# A nanobody against a gammaproteobacterial carrier domain

The binder covered a mostly helical surface on a carrier domain-containing protein from Gammaproteobacteria. This surface joined the first helix of the target sequence to a helix near its C-terminus and took in neighbouring loops. The binder was a 122-residue nanobody (VHH), numbered here sequentially along its chain, as is the target.

Target sequence: MDKLINTHWQWLENQIQLIRTYSGITHCLTMNSTLIEDIHIDSLEMLELISSIEQYTKQSLRDDIWMNWNNLQDIVNYLVKVNE

Starting nanobody: QVQLVESGGGSAQPGGSLRLSCAVSGSHFYIIGLGWFRQAPGKQRELVARIEAVDGRTNYADSVKGRFTISRDNGWNTVYLQSNSLKPEDSAVYYCNVELIDLETDEEYDYWGQGTQVTVSS

A model of the two together, with the target as the first chain:
Amino acid sequence: MDKLINTHWQWLENQIQLIRTYSGITHCLTMNSTLIEDIHIDSLEMLELISSIEQYTKQSLRDDIWMNWNNLQDIVNYLVKVNE
Amino acid sequence: QVQLVESGGGSAQPGGSLRLSCAVSGSHFYIIGLGWFRQAPGKQRELVARIEAVDGRTNYADSVKGRFTISRDNGWNTVYLQSNSLKPEDSAVYYCNVELIDLETDEEYDYWGQGTQVTVSS
């Protein structure tokens, strides 16, 4: 369980860094980093992230789920829950 | 390192309300859950309320159900306890608790705040 959480975290962190390549240097990310206020993810980048998550989980990601995400732990919580 | 700072305690009349807050600081942790415990003089520390991070599920002590509400901000930086319909038996030191995984060690830890006093006059 604990190793699975860190695996999901490392994957997510790498995806955020890759997606943010076009926007410049991305600072150190933590579970508390917010998508909007800290990371400044825009709508195109969010669609890219959603697509990456769907590929990673092999499941469609409902809009009512990702629209409620605020920080990176919200995403890790989703990854843990759907990969049970 | 993780630090927890409680606030919002104080004195209340029976039937009154208080809102406790706990600020959680630190980095490189995954939060499993947040909660409130309390300890009256001469008694053991007891669970009041807890919220699970993964699904938002809550758990309350029977003595506070329907009167107290645990909540958190969207970032899990702050957990709250809205304490309504206060009774003298609610008088205690209230402690914030966080259960987390340290991402550097993959070990699970519990952290505790210093406590905030709640006093309900008799």

All structures and binding outcomes below were predicted by computation, and none was measured. Each mutant was built on and compared with the working design, meaning the best nanobody up to that point.

At the start, Y30 in the binder's CDR1 lay among target I5, M31, Q73, V76 and N77 and hydrogen-bonded to N77. The backbones of binder I31, A53 and G75 made hydrogen bonds to target Q73, N77 and N71, respectively. CDR3 ran along the target's first helix, where binder D106 hydrogen-bonded to N6.

## 1. V54K and L103F

The mutant with V54K in CDR2 and L103F in CDR3 scored below the starting design. Binder V54 had rested against target N77, while L103 had touched target W9 and M31 and made a backbone hydrogen bond to N6. The mutant could not be placed reliably on the target, so its contacts offered no explanation.

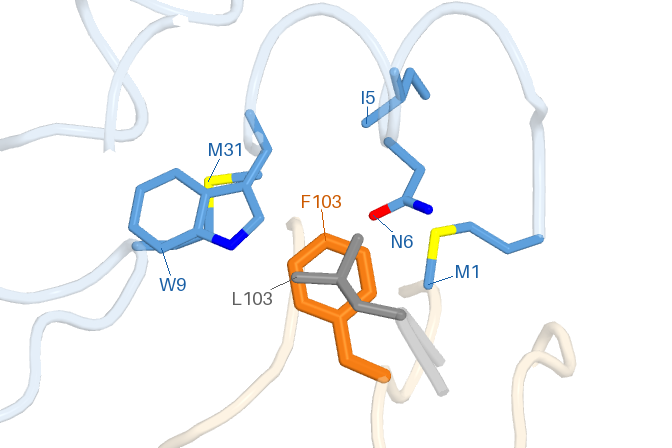
L103F is shown with the old side chain in gray, the new one in orange and target residues, including N6, W9 and M31, in blue. Dashes in these pictures mark polar contacts in a single prediction; the description keeps to bonds found in a majority of the models.

## 2. Y30R and D55Q

Y30R with D55Q ranked far lower than the starting design, and the model found no dependable binding position. Arginine put a flexible, charged side chain where the tyrosine ring had met a partly hydrophobic patch, a plausible mismatch. Binder D55 in CDR2 had only grazed target K81, though its replacement may also have mattered.

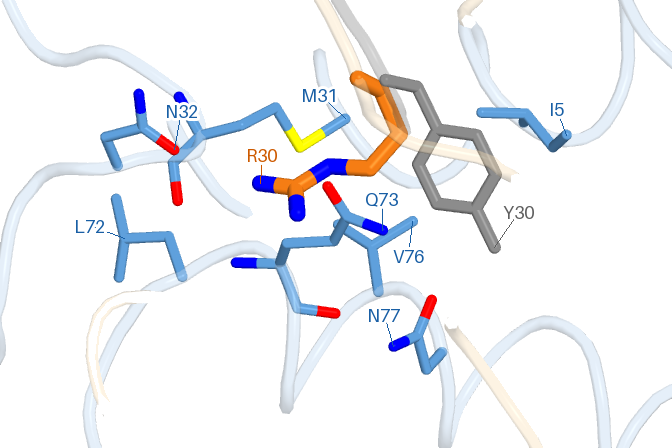
Y30R is shown near target I5, M31, V76 and N77, with the mutant laid onto the earlier design's pose.

## 3. L103F

On its own, L103F was predicted to weaken binding. Leucine's contacts with target N6, W9 and M31 gave way to an uncertain pose. An aromatic ring seems a reasonable partner for tryptophan and methionine, but in this version of CDR3 the bulkier side chain may not have settled against them.

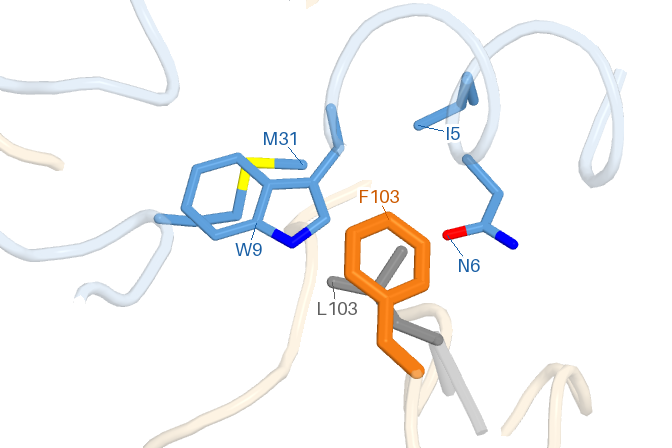
L103F is shown beside target I5, N6, W9 and M31.

## 4. Y30W and V54T

Combining Y30W with V54T gave a mutant far inferior by the score. Tryptophan enlarged the ring at the centre of the interface, and threonine added a hydroxyl where valine had touched target N77. With the complex too uncertain to interpret, neither substitution could be singled out.

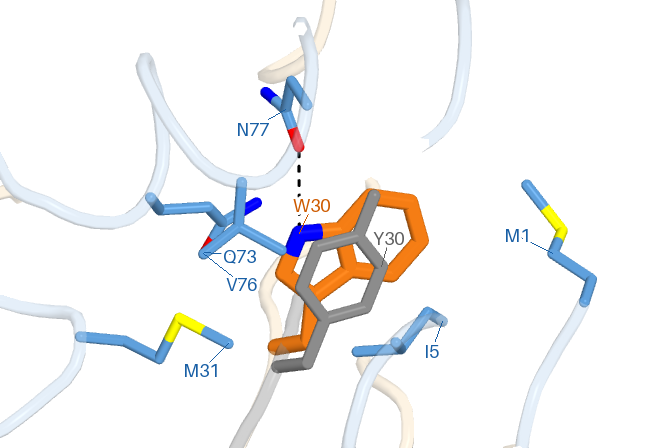
Y30W is shown among target I5, M31, Q73, V76 and N77.

## 5. I101F and L103F

I101F together with L103F scored far above the starting design and became the working design. Binder I101 had touched only target D2, whereas F101 also reached I5 and N6. F103 lost leucine's backbone hydrogen bond but lay against target I5, N6, W9 and M31. Elsewhere, binder V54 shifted from target N77 to K81, and framework residue W76 came against target Q73.

The rings probably covered the first helix more completely as a pair. Since L103F alone had ranked lower, its effect evidently depended on its neighbour. I101F was not tested alone.

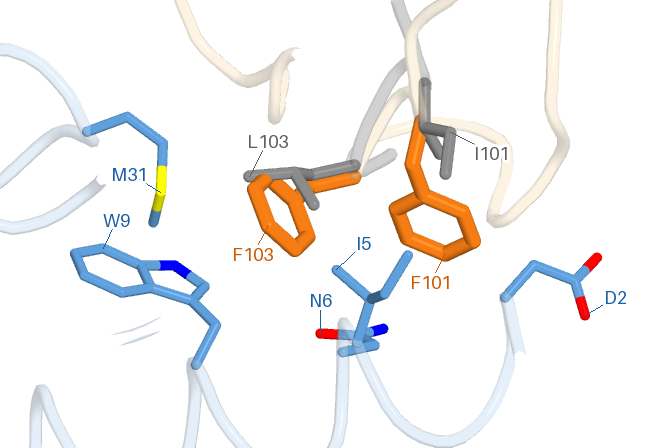
I101F and L103F are shown along target D2, I5, N6, W9 and M31.

## 6. F103M

F103M ranked lower than the working design. Methionine still met target N6, W9 and M31 but no longer reached I5, and binder W76 lost touch with target Q73. With F101 in place, a broad, rigid ring appeared to fill this hydrophobic site better than a flexible chain did.

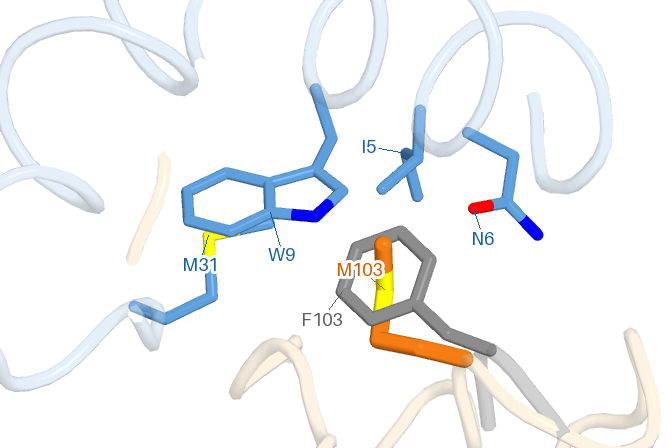
F103M is shown beside target I5, N6, W9 and M31.

## 7. Y30W and E108T

Y30W paired with E108T was predicted to weaken binding greatly. Tryptophan kept all of tyrosine's partners, including the hydrogen bond to target N77, and added V80. In CDR3, E108 had sat against the similarly charged target D2, while T108 made no lasting contact. Added packing and the removal of a repulsion would both seem helpful, so the contacts did not explain the result.

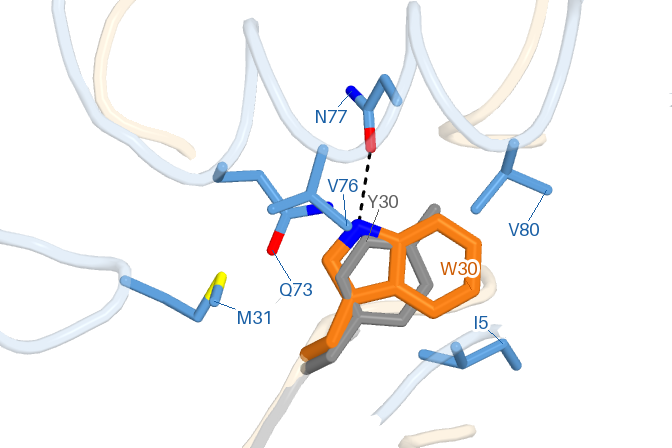
Y30W is shown among target I5, M31, Q73, V76, N77 and V80.

## 8. V54K

V54K scored above the working design and was carried forward. Valine had lain against target V80 and K81. Lysine kept the V80 contact, left K81 and formed a salt bridge with target E84. Its hydrocarbon stem and charged tip probably suited a site with a hydrophobic residue next to an acid. Mutant 1 had also contained V54K, but alongside L103F without F101, a background that ranked lower by itself.

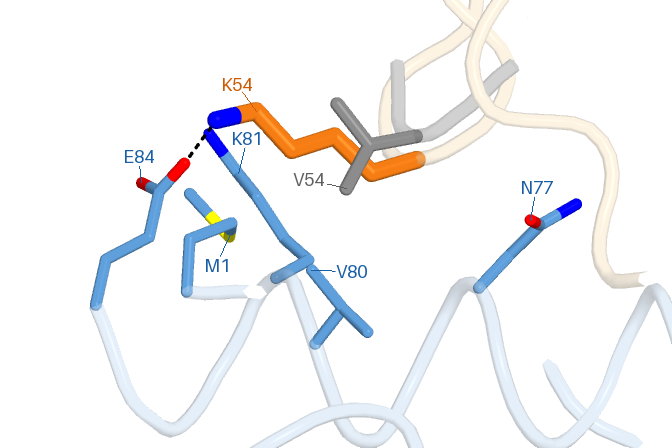
V54K is shown near target V80, K81 and E84.

## 9. D55V and F103Y

The mutant carrying D55V and F103Y was far inferior by the score and had no trustworthy pose. Valine removed the acid that by now rested against target K81. Tyrosine added a hydroxyl to the ring facing target I5, W9 and M31, where a polar group might be costly to bury. Either change could have been responsible.

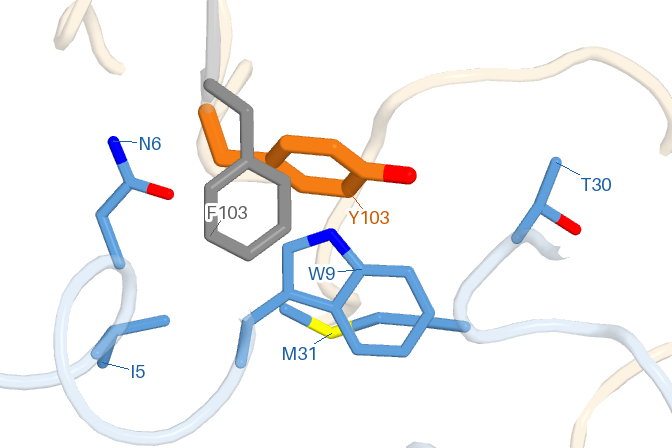
F103Y is shown beside target I5, N6, W9, T30 and M31.

## 10. A53S and F101I

A53S with F101I ranked far lower than the working design, and its position on the target was unresolved. Serine altered the CDR2 residue whose backbone had bonded to target N77, while isoleucine removed the ring spanning target D2, I5 and N6. This recreated the I101 and F103 pairing of mutant 3. The result fitted the idea that F103 needed its aromatic neighbour, although A53S may have contributed.

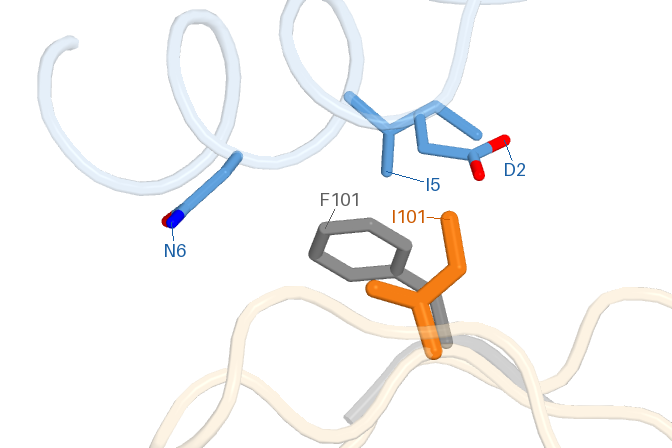
F101I is shown beside target D2, I5 and N6.

## 11. H28G and E108R

H28G plus E108R was predicted to strengthen binding, and both entered the working design. Binder E108 had held a negative charge near target D2, whereas R108 lay against D2 and formed a salt bridge with it. Position 28 in CDR1 had no persistent target contact before or after. Turning repulsion into attraction was the more visible explanation, but glycine could have affected the loop's shape, and the two were not separated.

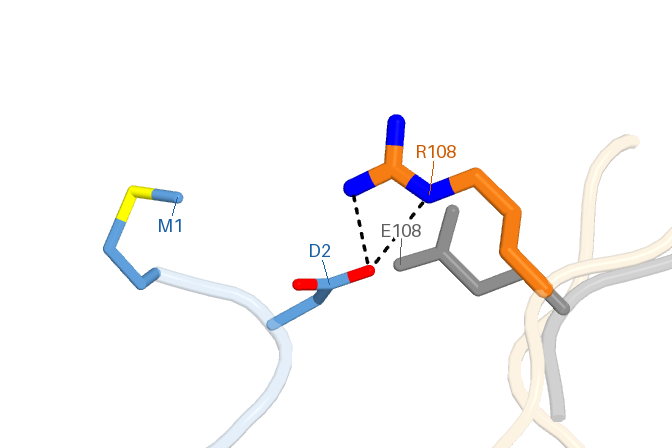
E108R is shown next to target M1 and D2.

## 12. Y30R and K54S

Y30R and K54S together scored far below the working design, with no reliable placement on the target. Arginine again displaced the central tyrosine ring. Serine was short and uncharged, so it could not have reproduced lysine's salt bridge to target E84. Both losses plausibly mattered.

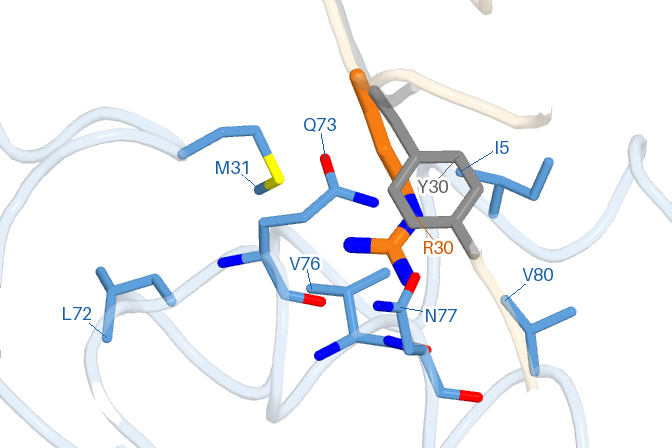
Y30R is shown near target I5, M31, V76 and N77, with the mutant superimposed on the earlier design's pose.

## 13. Y30M and F103G

For Y30M with F103G, predicted binding was much weaker. Binder M30 stayed against target M31, Q73, V76 and N77 but lost I5 and the hydrogen bond to N77. G103, lacking a side chain, merely brushed target N6. Binder K54 also left target V80, and binder W76 left Q73. Removing both rings probably left the hydrophobic patch around I5 and W9 poorly covered.

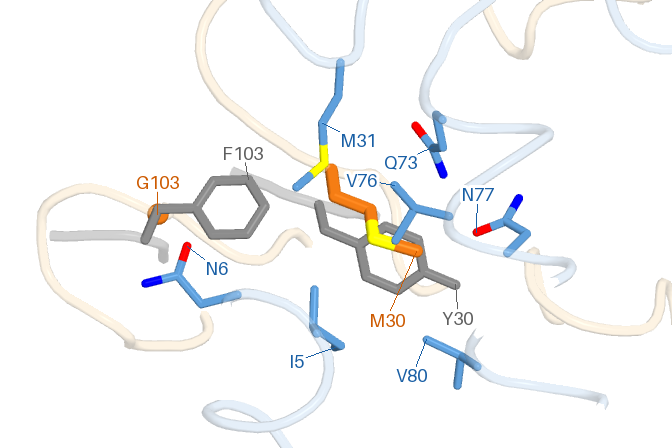
Y30M and F103G are shown with target I5, N6, M31, Q73, V76 and N77.

## 14. F101L and F103L

The double substitution F101L and F103L ranked lower than the working design. Binder L101 kept target D2 and I5 but lost N6. L103 retained W9 and M31 and regained the backbone hydrogen bond to N6, but no longer touched I5. Binder D106 moved against N6, while binder W76 lost a hydrogen bond it had been making to target D74. The leucines seemed to cover the helix less well than the rings, despite the restored bond.

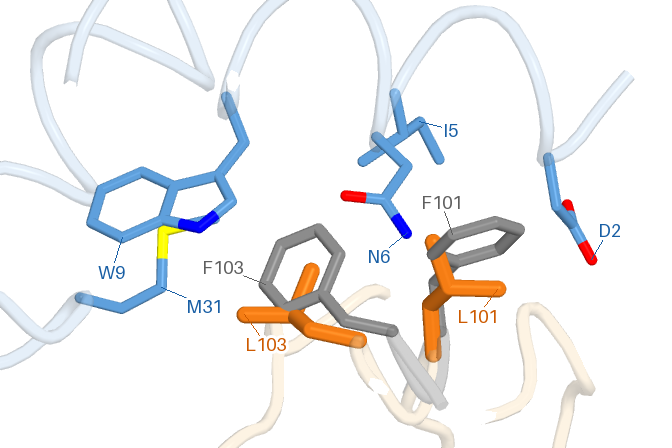
F101L and F103L are shown along target D2, I5, N6, W9 and M31.

## 15. K54Y and F103L

K54Y combined with F103L was far inferior by the score. Binder Y54 touched target M1, V80 and K81, but offered E84 a neutral hydrogen bond in place of the salt bridge. L103 again bonded to target N6 through its backbone and fell short of I5. Binder D55 lost target K81, and binder W76 lost both Q73 and D74. Tyrosine's wider reach apparently did not offset these losses.

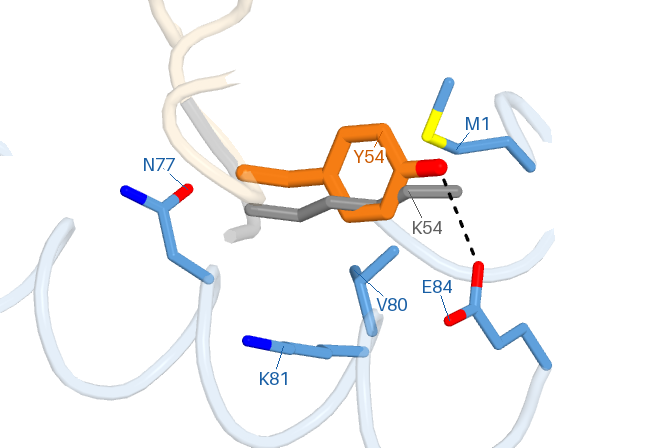
K54Y is shown near target M1, V80, K81 and E84.

## 16. Y30F and D55Y

Y30F with D55Y scored far below the working design and gave no credible pose. Phenylalanine kept the ring but lacked the hydroxyl, a likely source of the hydrogen bond to target N77. Tyrosine at 55 replaced the small acid beside target K81 with a bulky neutral group. The pairing left the value of the Y30 hydroxyl unsettled.

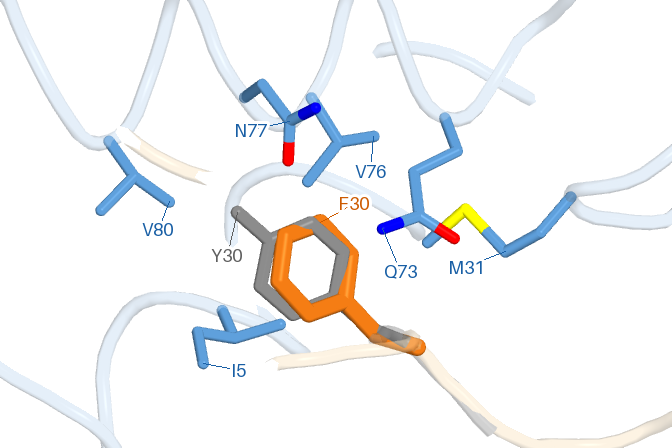
Y30F is shown among target I5, M31, Q73, V76 and N77.

## 17. D55E and F103G

D55E and F103G were predicted to weaken binding sharply, and the mutant could not be positioned with confidence. Glutamate preserved the negative charge near target K81 on a longer side chain. Glycine removed the ring covering target I5, N6, W9 and M31, making it the likelier cause, though neither substitution was tested alone.

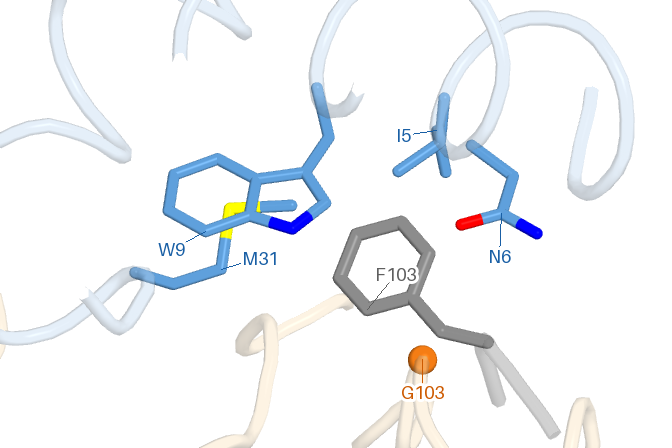
F103G is shown beside target I5, N6, W9 and M31.

## 18. I31P and F101Y

I31P with F101Y ranked far lower than the working design. Binder P31 touched target Q73 but lost the backbone hydrogen bond, consistent with proline having no amide hydrogen to donate. Y101 kept the same partners as phenylalanine, target D2, I5 and N6. Binder Y30 lost contact with Q73, and binder W76 lost its bond to target D74. The contacts pointed toward a disturbed CDR1, without excluding a cost from the new hydroxyl.

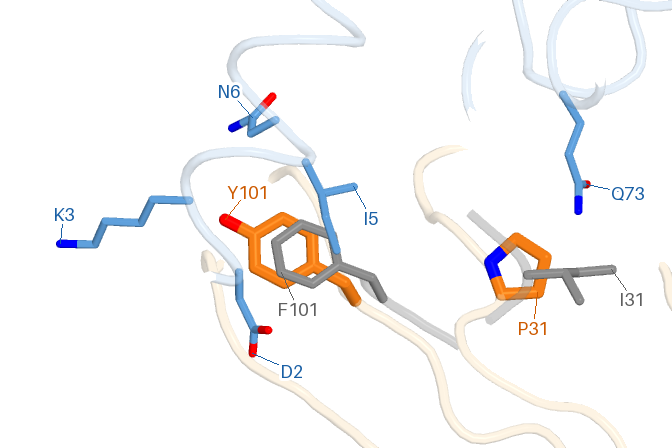
I31P and F101Y are shown with target D2, I5, N6 and Q73.

## What the predictions favored

The best design overall was mutant 11, which carried H28G, V54K, I101F, L103F and E108R. It ranked far higher than the starting nanobody, and its interface was predicted with confidence.

Final nanobody: QVQLVESGGGSAQPGGSLRLSCAVSGSGFYIIGLGWFRQAPGKQRELVARIEAKDGRTNYADSVKGRFTISRDNGWNTVYLQSNSLKPEDSAVYYCNVELFDFETDERYDYWGQGTQVTVSS

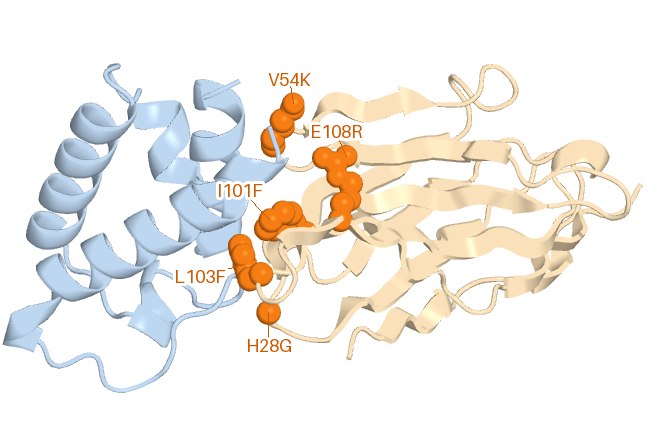
The whole final complex is shown with the target in pale blue, the binder in pale orange and the side chains that differ from the start as orange spheres.

The predictions favored aromatic side chains over the target's hydrophobic patch. Binder Y30 covered target I5, M31 and V76 while hydrogen-bonding to N77, and F101 and F103 together covered the first helix and M31. Around this core they favored complementary charges: binder K54 at target E84 and, less cleanly isolated, R108 at target D2. Binder D55 stayed beside target K81. The backbone hydrogen bonds from binder I31, A53 and G75 persisted, supported by D106 at target N6 and W76 at target Q73 and D74.

The clearest things to avoid were phenylalanine at 103 with isoleucine still at 101, and methionine at 103 once both rings were present. Every mutant that replaced Y30 or D55, removed K54 or put proline at 31 also ranked far lower, though always with a second substitution. Overall, the predictions favored a central tyrosine, paired phenylalanines in CDR3, an undisturbed CDR1 backbone bond and positive side chains facing the acids at the rim.